Mutating an antibody Fv against a Rathayibacter VRR-NUC domain protein

The most distinctive residue of this site is a phenylalanine on one of the target's helices, which meets two heavy-chain loops of the starting antibody at once. The target is a VRR-NUC domain-containing protein from an unclassified Rathayibacter, and the binder is an antibody Fv. All structures and binding outcomes here are computed predictions, with nothing measured in an assay.

Target sequence: MAAIQQVPNLTVAEYNLLRAKQTTEAGLQREVIARAELRRWMSYHTHDSRRSNPGYPDLHLVHPGAGLSLFLELKTHTGRVRPEQRTWIDALRATGHRAYLVRPLDLFEGTVDHLLDPRNAATWPGETA

Starting heavy and light chains: VH: QVQLQQSGAELVKPGASVKLSCKASGYSITRYLMHWVKQRPGQGLEWIGEIDASLGFINYNQIFEGKATLTVDKSSTTAYLQLSSLTSEDSAVYYCARTLYGYYAMDYWGQGTSVTVSS VL: DIVMTQSPSSLTVTAGEKVTMTCKSSQSLLSSSTGKNELTWYQQIPGQPPKLLIYWASTRESGVPDRFTGSGSGTDFTLTISSVQAEDLAVYYCQNNLYIQFTFGVGTKLELK

Numbering runs sequentially along each chain and follows no antibody scheme. Residues marked heavy or light belong to the binder.

That phenylalanine is target Phe108. In the starting model it meets Leu55 and Phe57 of heavy CDR-H2 and the backbone of Gly102 in CDR-H3. CDR-H2 also runs alongside the target's N-terminal loop, while light CDR-L3 lies against target Asn9 to Tyr15. Each mutant is made from the best design so far and compared with it.

1. When light Asn97Thr is applied, predicted binding stays about the same. The asparagine in CDR-L3 only grazes target Val12, and the threonine does likewise. Heavy Leu55 picks up a contact with target Glu31, to no evident benefit. Exchanging small polar residues at such a marginal contact seems to matter little, and the starting design stays in place.

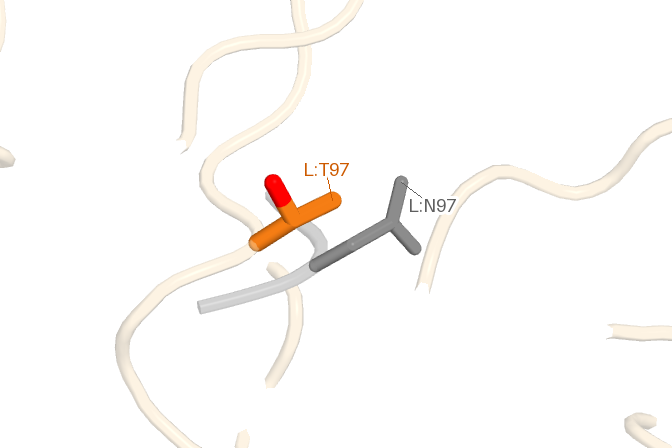
Light Asn97Thr, with no target residue near enough to draw; close-ups show the old side chain in gray, the new one in orange and target residues in blue. Only one of the repeated predictions is pictured each time, with dashes for its possible hydrogen bonds; some don't hold up in repeat predictions, and the text doesn't count them.

2. So, heavy Phe57Tyr/light Tyr99Val versus the best design so far: the mutant is predicted to bind more weakly. Heavy Phe57 normally nestles among target Ile4, Arg19, Gln22 and Phe108, and light Tyr99 rests against target Asn9 and Thr11. The mutant cannot be placed reliably, so its contacts are unknown. An added hydroxyl may fit poorly in the first spot, and valine may be too short for the second. Either could explain the loss, and neither is kept.

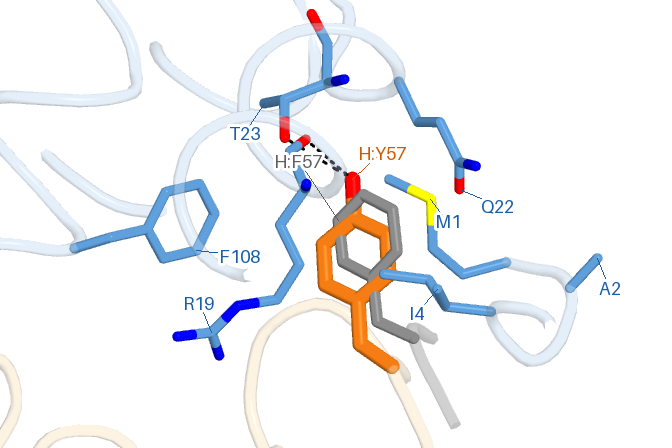
Heavy Phe57Tyr, shown with target Ile4, Arg19, Gln22 and Phe108.

3. The heavy Glu50Asp/Leu55Glu mutant's affinity is estimated to be far lower than that of the best design so far. Heavy Glu50 only brushes target Tyr15, whereas heavy Leu55 sits against target Gly27 and Phe108. No dependable binding mode emerges. Putting a carboxylate on that nonpolar patch, close to target Glu31, looks like the larger problem, although the shortened acid at heavy position 50 may contribute. Both are dropped.

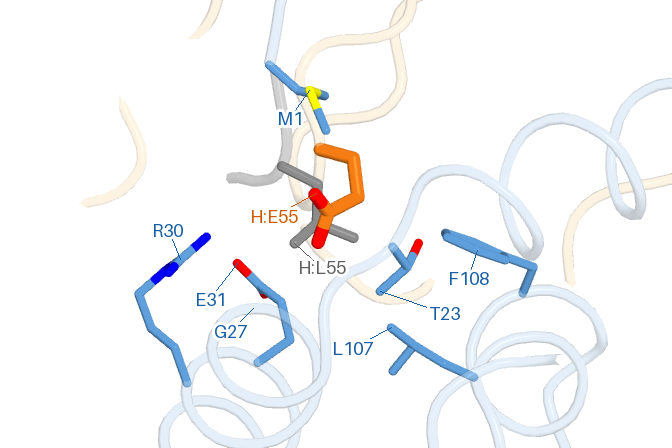
Heavy Leu55Glu, shown with target Gly27, Arg30, Glu31 and Phe108.

4. Relative to the best design so far, heavy Leu55Ile/light Ser33Arg weakens the predicted association, and the pose becomes uncertain. Isoleucine is as hydrophobic as leucine but branches nearer the backbone, so it may fit less well against target Gly27 and Phe108. Light Ser33 in CDR-L1 just reaches target Ala13, where a long, charged arginine could be awkward. The two effects cannot be separated, and the pair is discarded.

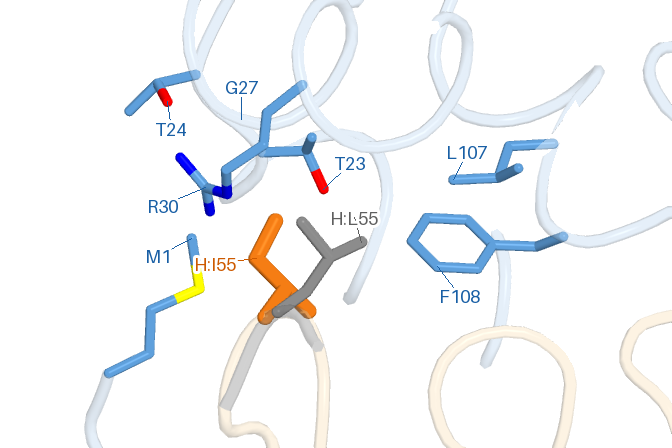
Heavy Leu55Ile laid onto the earlier design's pose, near target Thr23, Gly27 and Phe108.

5. With heavy Phe57Leu, the modelled complex seems much more loosely bound. This is a single mutation, so the cause is clearer even without a trustworthy structure. Leucine keeps the hydrophobic character but gives up the broad, flat ring that spans target Ile4, Arg19, Gln22 and Phe108. The likely lesson is that this pocket needs the right shape as well as a greasy side chain. The phenylalanine stays.

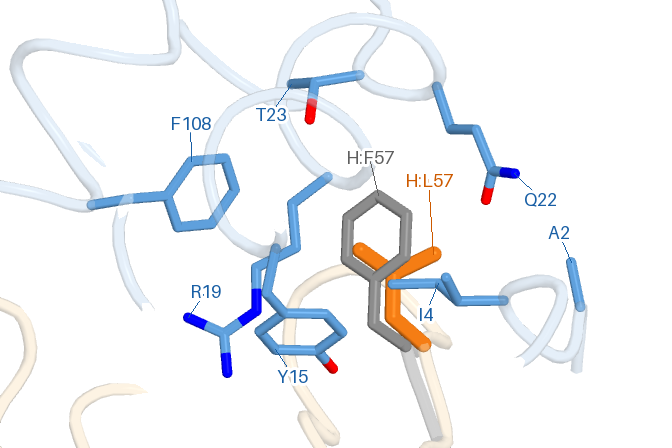
Heavy Phe57Leu, shown with target Ile4, Tyr15, Arg19, Gln22 and Phe108.

6. Predicted affinity following heavy Gly102Ser/light Ile100Asn turns out essentially unchanged. Heavy Ser102 loses the glycine's backbone hydrogen bond with target Phe108 and only skims that residue, Val12 and Asn16. Light Asn100 gives up the isoleucine's packing with target Gln6, Val12 and Tyr15, but stays against target Leu10, keeping the backbone hydrogen bond and adding another to that backbone. Elsewhere, heavy Lys74 gains a salt bridge with target Glu31, heavy Arg31 meets target Asp113, and heavy Leu33 meets target Arg19. Heavy Phe57 loses target Phe108, and heavy Tyr101 loses target Arg35. Gains and losses apparently cancel, so the mutant is not adopted.

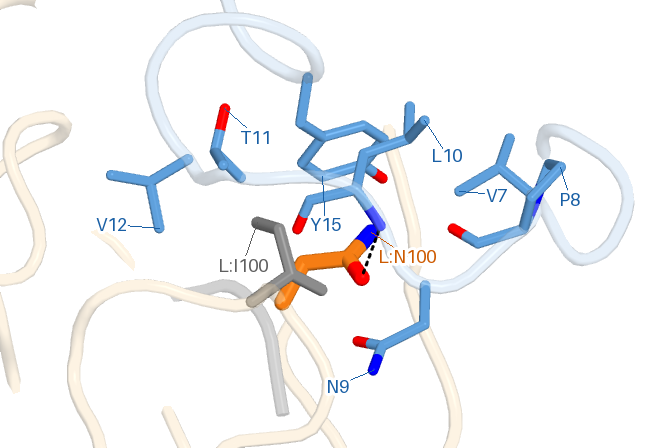
Light Ile100Asn, shown with target Leu10, Thr11, Val12 and Tyr15.

7. When heavy Phe57Arg is applied, binding is expected to weaken sharply, and the model finds no convincing placement. A flexible, positively charged chain replaces the ring in a pocket that already contains target Arg19. Charge repulsion is plausible, but uncharged leucine also fares badly here, so losing the phenyl ring's fit is the simpler shared explanation. The mutation is rejected.

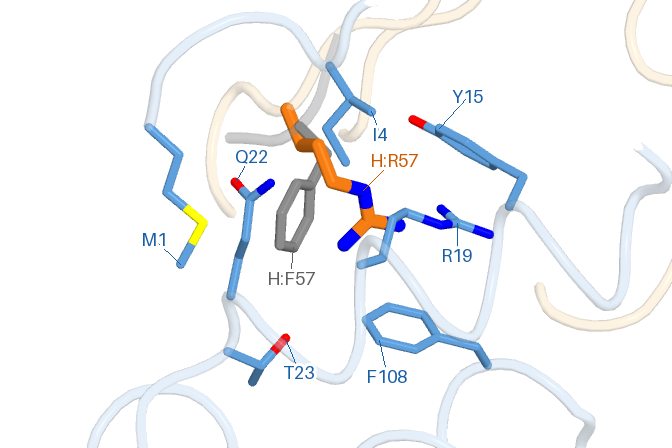
Heavy Phe57Arg laid onto the earlier design's pose, among target Ile4, Arg19, Gln22 and Phe108.

8. So, heavy Arg31Trp/Gly56Phe versus the best design so far: the mutant is predicted to be the weaker binder. Heavy Arg31 in CDR-H1 has only a glancing contact with target Arg35, as does heavy Gly56 with target Met1. Both become bulky aromatics, and the resulting pose is too uncertain to read. Glycine often permits loop turns that other residues strain, so phenylalanine might distort CDR-H2, but the tryptophan could also be responsible. Neither goes forward.

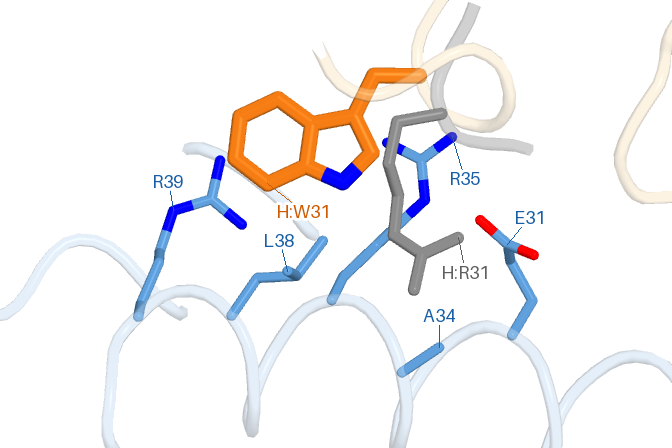
Heavy Arg31Trp, shown with target Ala34, Arg35, Leu38 and Arg39.

9. The heavy Ile58Val/Tyr101Ile mutant's affinity is estimated to be lower than that of the best design so far, with no reliable structure to inspect. Heavy Ile58 makes a backbone hydrogen bond with target Ile4, which valine could in principle keep. Heavy Tyr101 lies against target Arg35 and Leu107, and isoleucine lacks a flat face to lay along the arginine. That makes the lost ring a reasonable but unproven suspect. Both original residues remain.

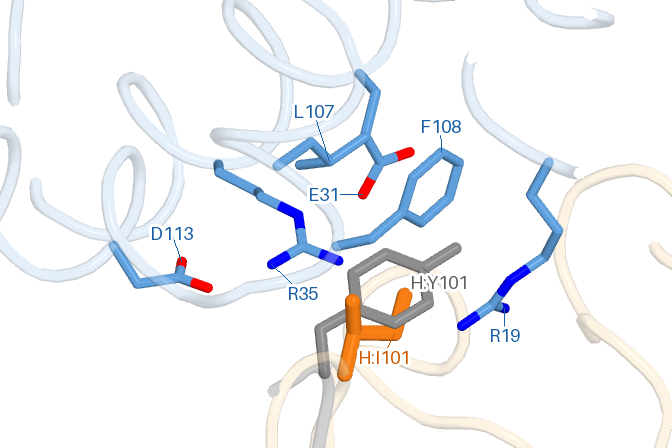
Heavy Tyr101Ile laid onto the earlier design's pose, near target Arg35, Leu107 and Phe108.

10. Relative to the best design so far, light Gln27Val leaves the predicted association about where it was. The glutamine in CDR-L1 makes only faint contact with target Asn9, and the shorter valine has no persistent contact at all. This rim position appears to contribute little, and the mutation is not retained.

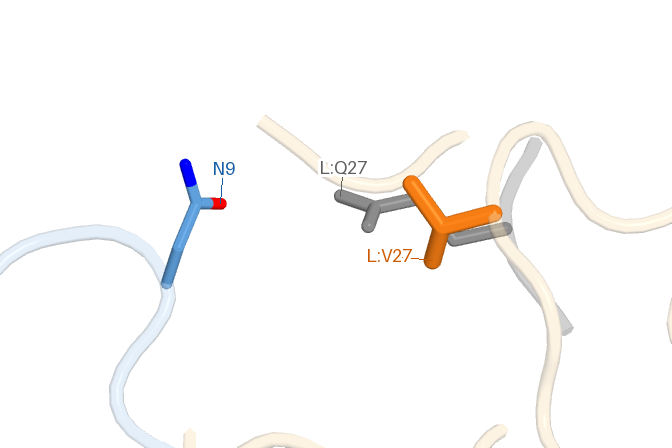
Light Gln27Val, shown with target Asn9.

11. With heavy Ile58Pro/light Ile100Tyr, the modelled complex seems far more loosely bound and has no well-defined pose. Both original residues form backbone hydrogen bonds, heavy Ile58 with target Ile4 and light Ile100 with target Leu10. Proline has no amide hydrogen and restricts the backbone, which could spoil the first pairing. Tyrosine may be too large for the space by target Val12 and Tyr15, where the smaller asparagine is tolerated in mutant 6. The blame cannot be divided, and both are dropped.

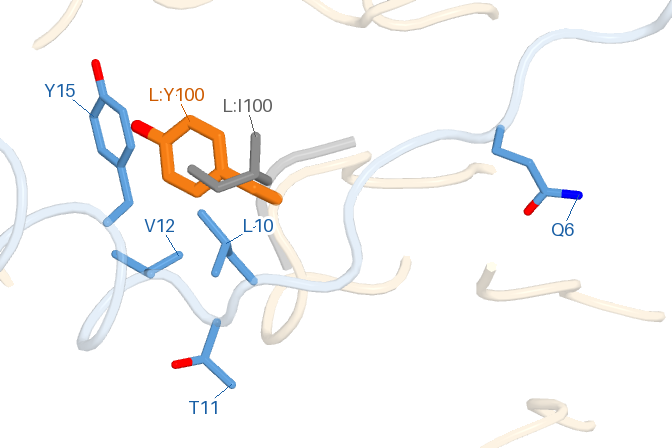
Light Ile100Tyr, shown with target Gln6, Leu10, Val12 and Tyr15.

12. Predicted affinity following heavy Asn59Asp turns out lower. The asparagine hydrogen-bonds to target Gln6 and leans on target Tyr15. Aspartate has nearly the same shape, but its side chain carries a charge and cannot donate a hydrogen bond. The mutant's pose is unresolved, so the inference is only that this spot prefers a neutral amide, which is kept.

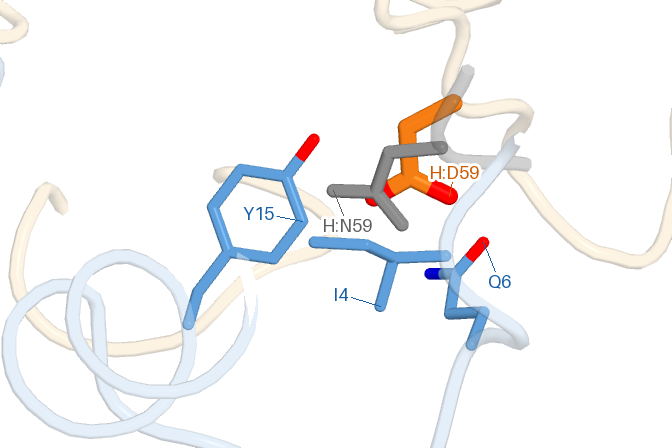
Heavy Asn59Asp, shown with target Ile4, Gln6 and Tyr15.

13. When heavy Ser54Glu is applied, binding is expected to weaken. The serine hydrogen-bonds to target Glu31, and the mutation puts a longer, negatively charged side chain opposite that acid. Repulsion or crowding would be a natural explanation, though there is no dependable pose to confirm either. The starting design is still the best so far.

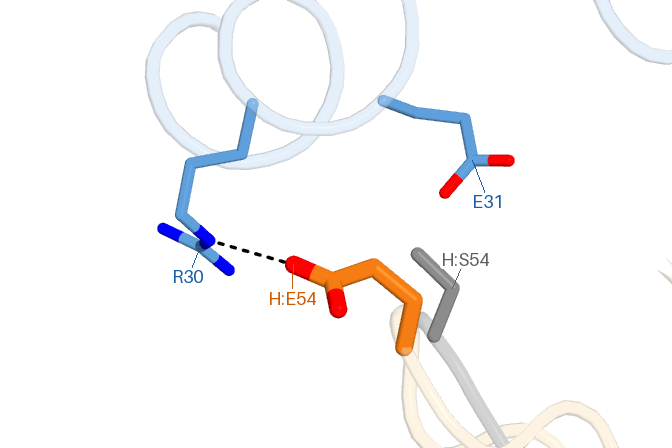
Heavy Ser54Glu, shown with target Arg30 and Glu31.

14. So, heavy Arg31Glu/Tyr101His versus the best design so far: they are predicted to bind about equally. Where the arginine only grazes target Arg35, the new glutamate forms a salt bridge with target Arg39 and contacts target Leu38, which heavy Ser28 now also reaches. Heavy His101 keeps a ring against target Arg35 but loses target Leu107. A better charge match in CDR-H1 may be offsetting reduced packing in CDR-H3. With no net gain, the pair is left behind.

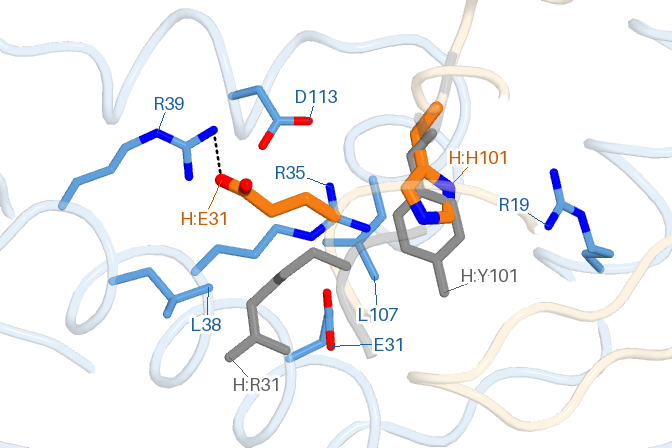
Heavy Arg31Glu/Tyr101His, shown with target Arg35, Leu38, Arg39 and Leu107.

15. The heavy Arg31Tyr/light Leu98Ala mutant's affinity is estimated to be higher than that of the best design so far. Heavy Tyr31 turns a glancing contact into packing along target Arg35, Leu38 and Arg39, with a backbone hydrogen bond to Arg35 and a hydrogen bond to Arg39. A neutral ring plausibly suits this arginine-rich helix better than another positive charge. Light Ala98 preserves the backbone hydrogen bond with target Val12, which needs no long side chain. Heavy Tyr101 also gains target Phe108, and heavy Glu65 gains target Gln6. The contacts point toward the tyrosine, but neither mutation is tested alone. Both are carried forward.

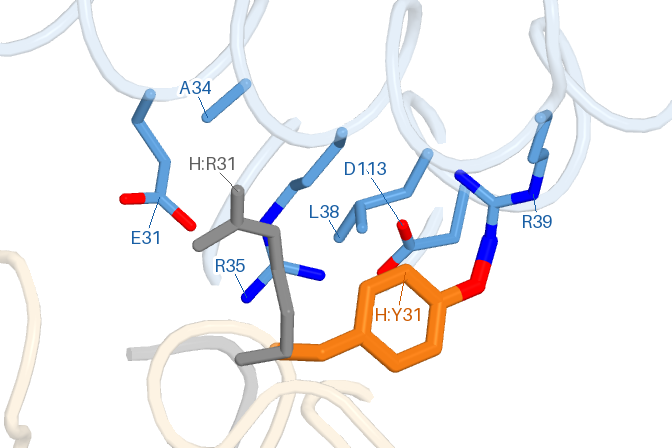
Heavy Arg31Tyr, shown with target Ala34, Arg35, Leu38 and Arg39.

16. Relative to the best design so far, heavy Leu33Pro greatly strengthens the predicted association. The leucine only brushes target Arg19 and the proline has no lasting target contact, so direct contacts do not explain the gain. The neighbours change instead: heavy Tyr32 now hydrogen-bonds to target Arg39 and Asp113, and heavy Tyr31 adds target Ala34 while giving up its packing against Arg39. The hydrogen bond from heavy Ser54 to target Glu31 disappears, as does the heavy Glu65 contact with target Gln6. Proline may hold CDR-H1 in a shape that presents both tyrosines well. The mutation is kept.

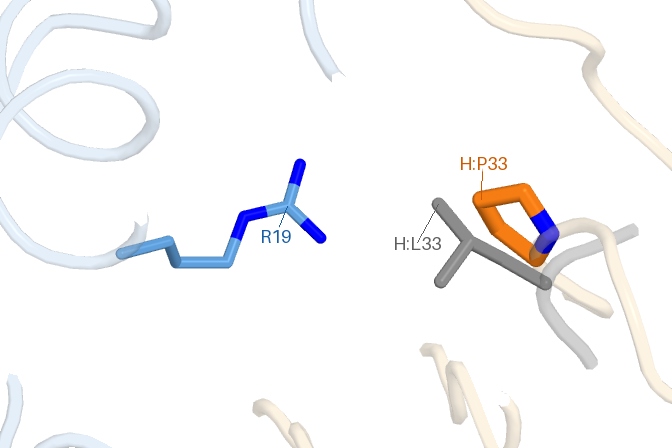
Heavy Leu33Pro, shown with target Arg19.

The best design overall carries heavy Arg31Tyr/Leu33Pro and light Leu98Ala. It has a confidently modelled interface and is predicted to bind far better than the start.

Final heavy and light chains: VH: QVQLQQSGAELVKPGASVKLSCKASGYSITYYPMHWVKQRPGQGLEWIGEIDASLGFINYNQIFEGKATLTVDKSSTTAYLQLSSLTSEDSAVYYCARTLYGYYAMDYWGQGTSVTVSS VL: DIVMTQSPSSLTVTAGEKVTMTCKSSQSLLSSSTGKNELTWYQQIPGQPPKLLIYWASTRESGVPDRFTGSGSGTDFTLTISSVQAEDLAVYYCQNNAYIQFTFGVGTKLELK

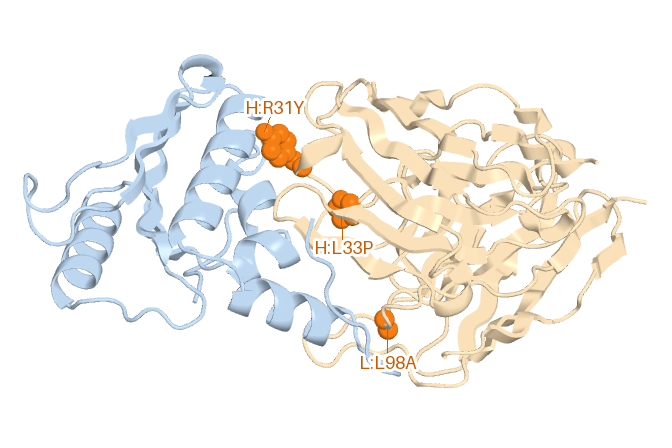
The whole final complex, with the target in pale blue, the binder in pale orange and the side chains that differ from the start as orange spheres.

So what does this target want? Around target Phe108, the predictions favor phenylalanine at heavy 57, leucine at heavy 55 and a ring at heavy 101, where tyrosine reaches target Arg35, Leu107 and Phe108. Along the target helix from Ala34 to Arg39, they favor tyrosines at heavy 31 and 32, backed by proline at heavy 33.

The target's N-terminal stretch is held largely through backbone hydrogen bonds, in the final model from heavy Gly56 and Tyr60 and light Ala98 and Ile100, with a neutral amide preferred at heavy 59. Heavy Tyr104 and light Phe102 cover target Val12, and heavy Asp52 pairs with target Arg19, though no mutant tests these.

The predictions argue against replacing the heavy Phe57 ring or putting acids at heavy 54 and 59. Less certainly, because these come from paired mutations, they disfavor an acid at heavy 55, proline at heavy 58 and bulky aromatics at heavy 56 or light 100.